# Substitutions in a minibinder against a DUF2867 domain-containing protein

The target is a DUF2867 domain-containing protein from Heliobacteriaceae, or possibly one domain of it: MSKIIVEEVALPVDSVLKESLERVDYVDAYRIPWPEGVEKDVVALIDGLFTSAPAWTTALTEFRNRVVPYFGIKVPESNSQMRAADFDFTPGSKGSFFRVYEREEDEIVVGDDDRHLNFRISFMLDREESNSLKQEDAKVWAVVSTAVQFHNWLGKAYFLPVRPFHRRMVPAMLKSLASKSRVKKA

The starting design is a 66-residue minibinder: SLEFVFIFIFIYIYFYYKVELELIKLDYELGSDDEEYERRPRKVFKRYKKYTKIFLRLFLRYLRSQ

Modelled complex:
Amino acid sequence: MSKIIVEEVALPVDSVLKESLERVDYVDAYRIPWPEGVEKDVVALIDGLFTSAPAWTTALTEFRNRVVPYFGIKVPESNSQMRAADFDFTPGSKGSFFRVYEREEDEIVVGDDDRHLNFRISFMLDREESNSLKQEDAKVWAVVSTAVQFHNWLGKAYFLPVRPFHRRMVPAMLKSLASKSRVKKA
Amino acid sequence: SLEFVFIFIFIYIYFYYKVELELIKLDYELGSDDEEYERRPRKVFKRYKKYTKIFLRLFLRYLRSQ
């Protein structure tokens, strides 16, 4: 079996992620080939990522949400238990997801603002241009990108220990989606 | 309190290495080499024990200095 390789890449030039913040102090982007079995639609990508996420990513998020109030860091509100497929991704909408900041045909940007930092996460369907020496294939990529703006030293201090977990969580979610969308008949 | 901070750091070390182990497991579910699957978790656990012991010694030294 071939490995699923998650690639760290530069933020796609078409992405509106950077326009969603006044200033970008941290950014990363990870991609895989668009997973077979997932409809070529950004909402389907988001739904697949959250439904296929490894259990340990959920456990980490729950642990984080129990601990950070003792350090004065905002916890997302849990006003709704809507699944991604049921959620209206209109800009300004909120629920169990963070706030929607941008909605494009091939990209959705969500996030939240806090007194210590603002963050954004982009989910994108990125189409490679077919104008290359290879005569055939325009590839379609699933890209998850993250951008952060720090307001003060507490935002930086919070993000420093979180960064290693973040940089592992996104690739793991993409790998898990790719694995589960291939649907094995073993 | 400072004791709470030490407990937090201990839990952080645990989750750091737990996540490394889960990533190795996920790689093998996606078709990685079986021989590497046996060796990688052993190395991760060895580092976890090493750093946990180092941190515990620092914490006990701090308590004795109080």

The site is mostly helical. Target residues W56, L60, F63, P161, P164 and F165 offer aromatic and aliphatic surface, while R168, A172, K175, S176 and S179 mix positive charge with small side chains. Loops contribute the target's I4 and P54.

All structures and outcomes here are computed, not measured: changes in binding reflect how a structure prediction model rates each mutant's interface. Every mutant is built on, and compared with, the best design so far, the incumbent. Initially that is the starting design, which the model cannot place reliably on the target.

## L30E

Replacing leucine 30, in the binder's first helix, with glutamate leaves the modelled interaction essentially unchanged. Neither design docks convincingly, so there are no contacts to compare, and the result says little about which chemistry suits this position. The starting design stays.

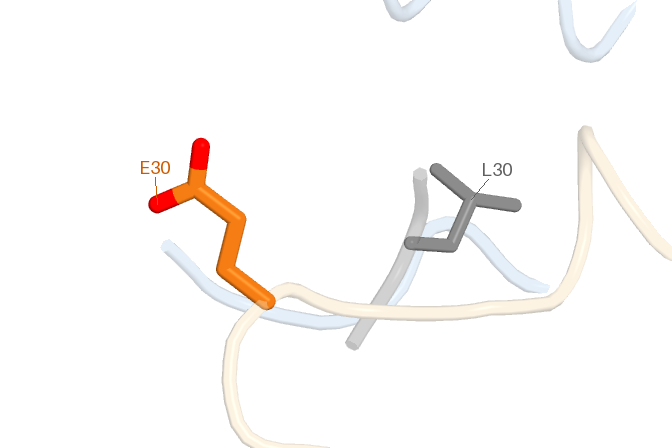
L30E, with the old binder laid onto the new pose, the old side chain in gray and the new one in orange; target residues, blue in these close-ups, are too distant to appear here. Throughout, dashed lines are the polar contacts of just the one model drawn; the text goes by what most predictions agree on, which may be fewer bonds.

## L23V

L23V, also in the first helix, is predicted to be advantageous. The binder now takes up a defined position, with its V23 against target R168. Valine keeps the hydrophobic character of leucine but is shorter, which may let the helix settle closer to the target. Without a reliable earlier structure, that remains a guess. This mutant becomes the incumbent.

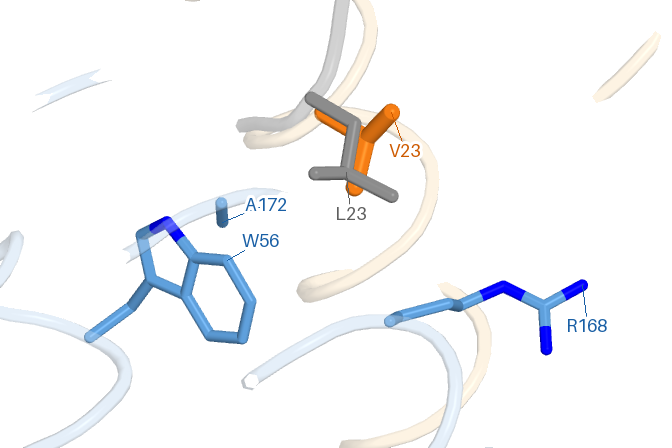
L23V on the binder, with target W56, R168 and A172.

## Y16F

With Y16F, the modelled interaction gets stronger. In the first helix, binder Y16 lies against target P164, F165 and R168 and hydrogen-bonds to the arginine. Phenylalanine keeps that packing and gives up the hydrogen bond. Elsewhere, binder I11 loses contact with target F63, and binder F15 with target L60.

Lost contacts do not readily explain a gain. One possibility is that a plain ring suits this largely nonpolar patch because partly burying a hydroxyl costs more than its hydrogen bond repays. The substitution is carried forward.

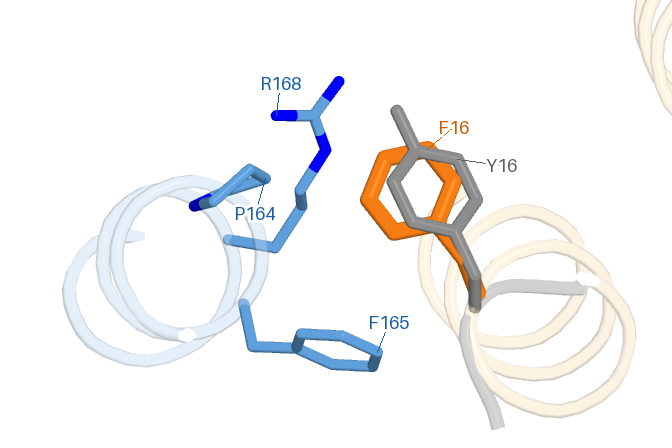
Y16F on the binder, beside target P164, F165 and R168.

## S32D

The loop substitution S32D is predicted to be tolerated, with no clear gain. Binder S32 only grazes target K3, whereas aspartate rests against it. An acid beside a lysine looks attractive, but the contact is packing without a salt bridge, and it probably counts for little at the rim of the site. The incumbent keeps its serine.

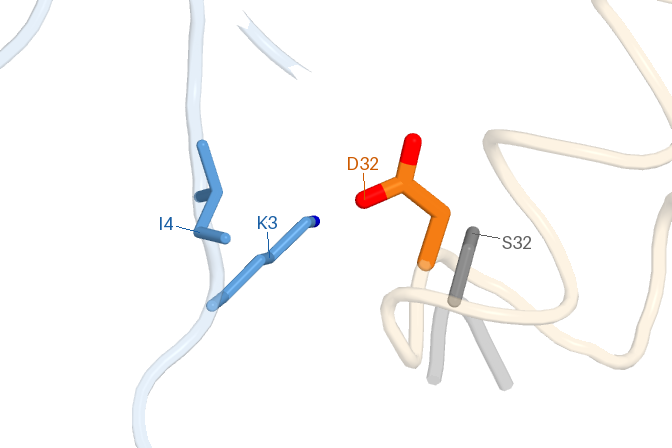
S32D in the binder's loop, with target K3 and I4.

## L30E

Made on the present incumbent, L30E is predicted to be severely damaging. Binder L30 now sits against target I4, K175 and S179, and with glutamate there the model no longer finds a dependable binding mode. Leucine probably suits the isoleucine and the aliphatic stem of the lysine better than a carboxylate does, so it stays.

The same substitution makes no difference in the starting design, presumably because that design has no settled interface to lose.

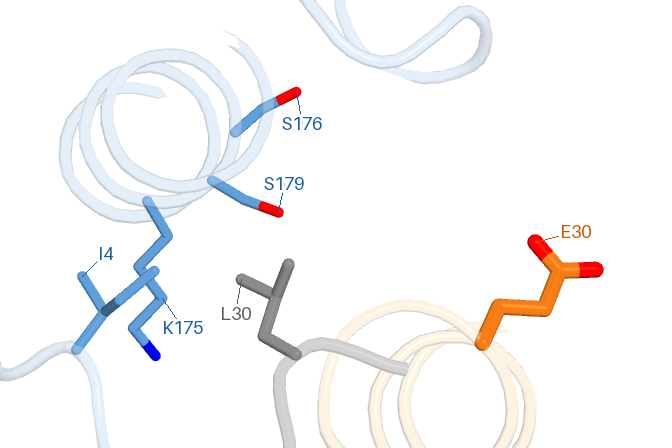
L30E, with the mutant laid onto the incumbent's pose near target I4, K175, S176 and S179.

## L26Q

Glutamine in place of leucine 26 strengthens the modelled interaction. Binder L26, in the first helix, contacts target A172 and K175. Q26 preserves both contacts and adds a hydrogen bond to the backbone of A172. Its methylenes can still pack while its neutral amide supplies a directional interaction, a plausible source of the gain. Although binder L30 loses touch with target S179, this mutant takes over as incumbent.

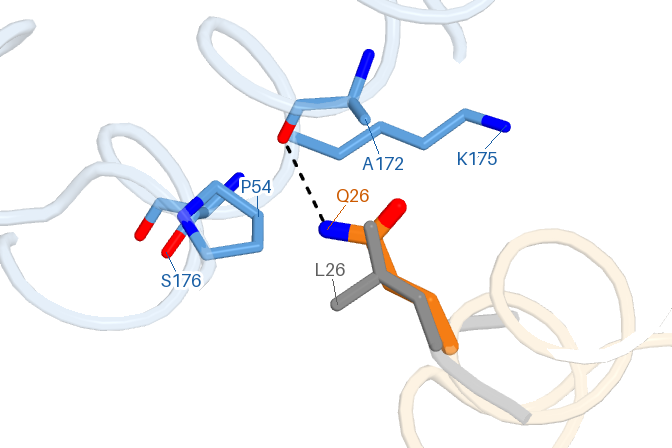
L26Q on the binder, with target P54, A172, K175 and S176.

## V19L and Q26E

Together, V19L and Q26E make the modelled interaction much weaker, and the binder's placement becomes uncertain. In the incumbent, binder V19 nestles among target W56, F165 and R168, where a longer leucine may not fit. Glutamate at binder position 26 has nearly the shape of glutamine, but it is charged and cannot ordinarily donate a hydrogen bond to the backbone of target A172. Either substitution could be responsible, and neither is kept.

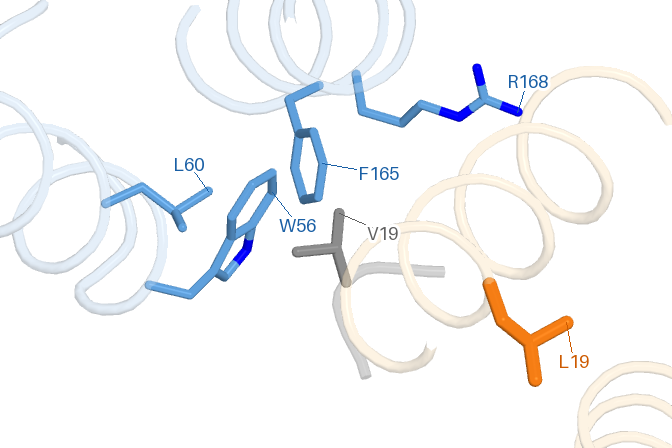
V19L, with the mutant laid onto the incumbent's pose among target W56, L60, F165 and R168.

## E3I

E3I is predicted to be neutral. Near the start of the binder's first helix, neither glutamate nor isoleucine makes a persistent contact with the target, which is probably why so large a chemical change matters so little. The incumbent is unchanged.

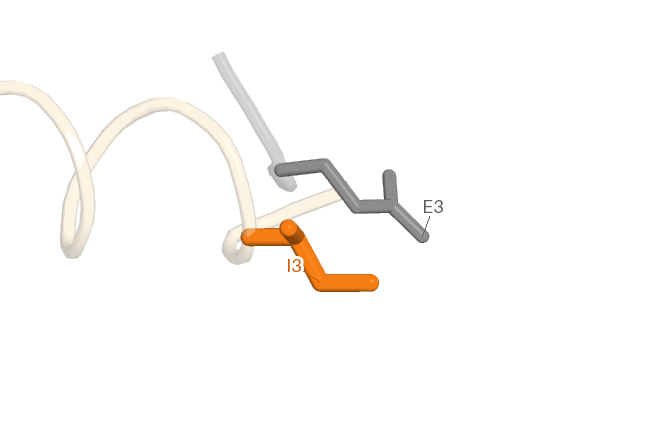
E3I on the binder, with no target residue near enough to draw.

## V19I and K46F

The combination of V19I and K46F is predicted to be highly damaging, leaving no trustworthy docking arrangement. Isoleucine keeps valine's branching, but its extra carbon could crowd target W56, F165 and R168. Binder K46, in the second helix, has no regular partner on the target, though exchanging its charge for an aromatic ring could disturb the binder itself.

Both mutants that enlarge binder V19 fare badly, suggesting a tight fit, but each carries another substitution that could be the cause. The pair is dropped.

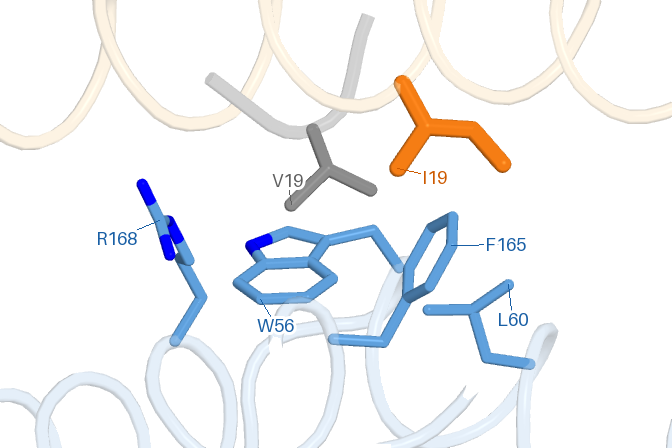
V19I, with the mutant superposed on the incumbent's pose beside target W56, L60, F165 and R168.

## E20V

The modelled interaction weakens sharply with E20V. Binder E20, in the first helix, forms a salt bridge with target R168. Valine cannot, and the mutant has no well-defined position on the target. Since binder F16, V19 and V23 all lean on that arginine, the glutamate may both balance its charge and hold it in place for packing. The incumbent retains E20.

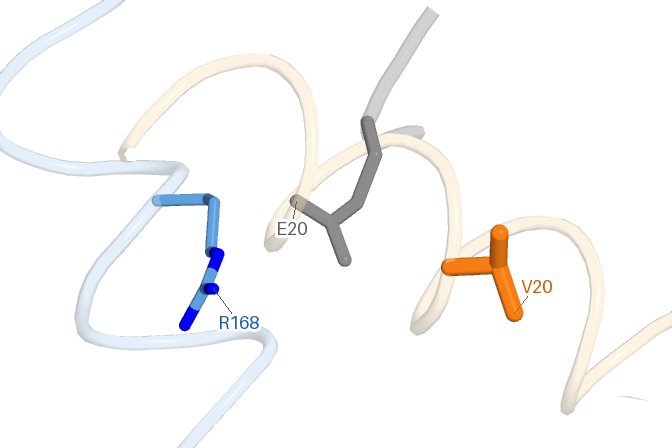
E20V, with the mutant laid onto the incumbent's pose next to target R168.

## E22D and Q26E

Pairing E22D with Q26E is predicted to do heavy damage, and the model cannot settle on a complex. Binder E22, in the first helix, rests against target W56, and aspartate keeps the charge but may be too short to preserve that contact. Q26E again removes the amide that bonds to the backbone of target A172. Its presence in two poor mutants makes it suspect, although it is never tested alone. Neither substitution goes forward.

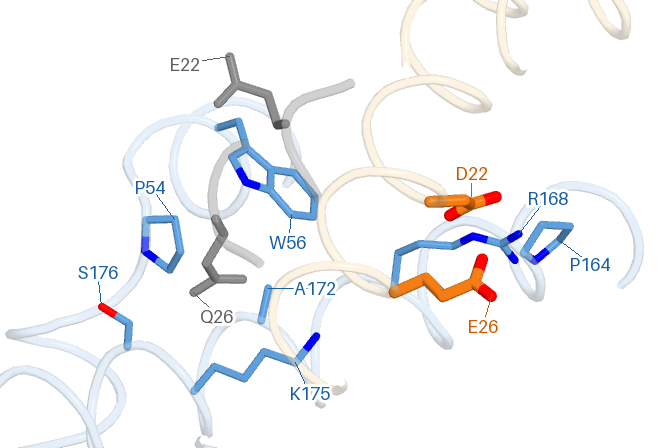
Q26E and E22D, with the mutant laid onto the incumbent's pose among target P54, W56, P164, R168, A172, K175 and S176.

## E20M

E20M makes the modelled interaction far weaker. The charge that pairs with target R168 is gone, and so is any reliable placement of the binder. Unlike valine, methionine is long, flexible and comfortable in a helix. The similar outcomes therefore point to the missing carboxylate more than to shape or helix propensity, and binder E20 stays.

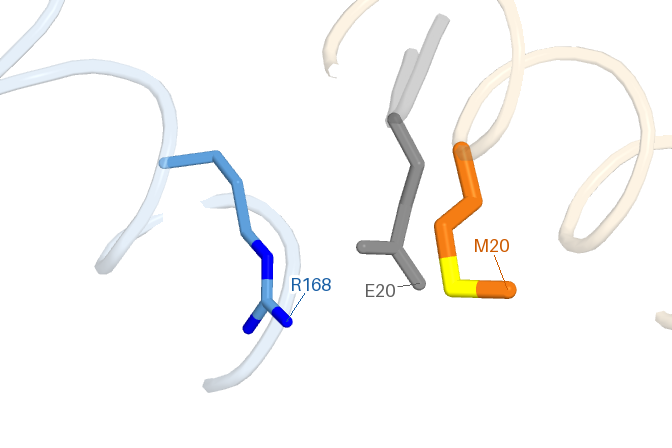
E20M, with the mutant superposed on the incumbent's pose by target R168.

## F15L and D33S

F15L with D33S is predicted to be advantageous. In the incumbent's first helix, F15 touches only target F165, whereas L15 reaches target L60 and F63 as well. The smaller, branched side chain appears to fit this hydrophobic cluster better than a flat ring. Binder position 33, in the loop, makes no lasting target contact as either aspartate or serine.

The contacts suggest leucine as the explanation, but the two effects cannot be separated. Both substitutions enter the incumbent.

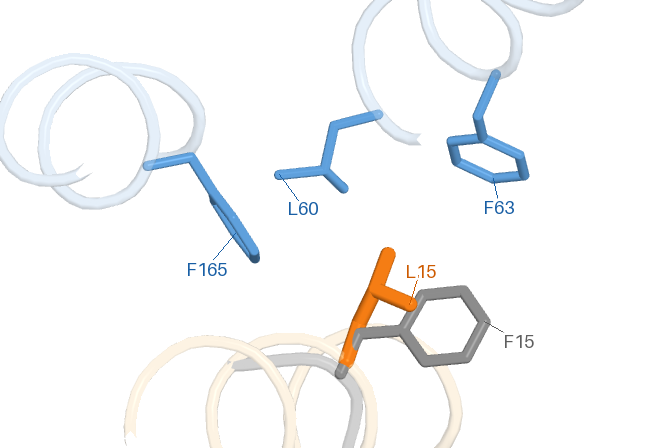
F15L on the binder, with target L60, F63 and F165.

## R47D

R47D is predicted to be strongly damaging. Neither side chain at this position in the binder's second helix consistently touches the target, yet the binder shifts, and its V23 loses the contact it has by now with target W56. The charge reversal may upset electrostatics within the binder, though the contacts do not establish a cause. The arginine is retained.

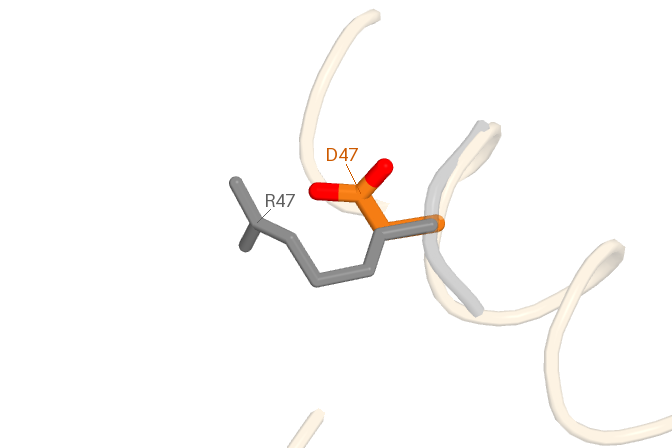
R47D on the binder, with no target residue close enough to show.

## E3I and F45E

With E3I and F45E, the modelled interaction gets weaker. Neither binder position engages the target steadily before or after, so the contacts offer no explanation. E3I alone is tolerated on an earlier incumbent, which makes F45E the likelier cause, perhaps because a charge in the second helix disrupts the binder's own packing. The incumbent stands.

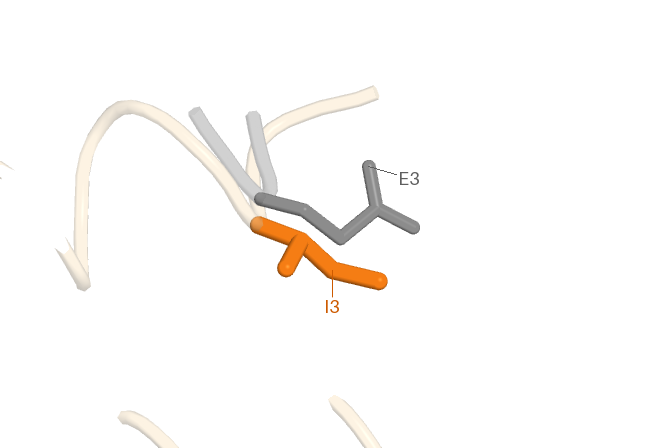
E3I in the double mutant, with no target residue within drawing distance.

## The final design and what the target favors

The best design carries F15L, Y16F, L23V, L26Q and D33S. Its interface is confidently predicted, and its modelled interaction is far stronger than that of the starting design.

Its sequence is: SLEFVFIFIFIYIYLFYKVELEVIKQDYELGSSDEEYERRPRKVFKRYKKYTKIFLRLFLRYLRSQ

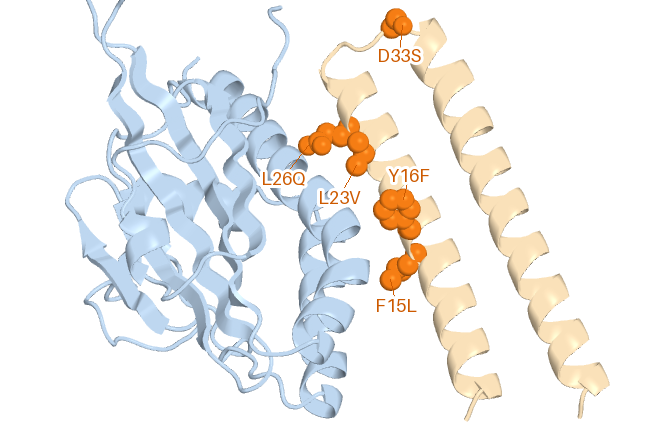
The whole final complex, with the target in pale blue, the binder in pale orange and side chains that differ from the start as orange spheres.

The predictions favor an interface carried by the binder's first helix, beginning with a hydrophobic stretch around target F165. Binder Y12 packs there and hydrogen-bonds to the backbone of target P161. Leucine at 15 extends to target L60 and F63, and phenylalanine is preferred to tyrosine at 16. Compact valines at 19 and 23 meet target W56 and R168, with binder E22 also against the tryptophan.

Alongside this packing, the predictions favor specific polar partners: glutamate at 20 for target R168, and glutamine at 26 for the backbone of target A172. Binder D27, never varied, forms a salt bridge with target K175, and a hydrophobic leucine at 30 covers target I4 and K175.

The clearest things to avoid are removing the acid at binder position 20, adding one at 30, and reversing the charge at 47. Larger side chains at 19, a shorter one at 22 and acids at 26 or 45 also look risky, on the evidence of double mutants only. Even positions in the second helix that make no target contact can matter to the predicted binding.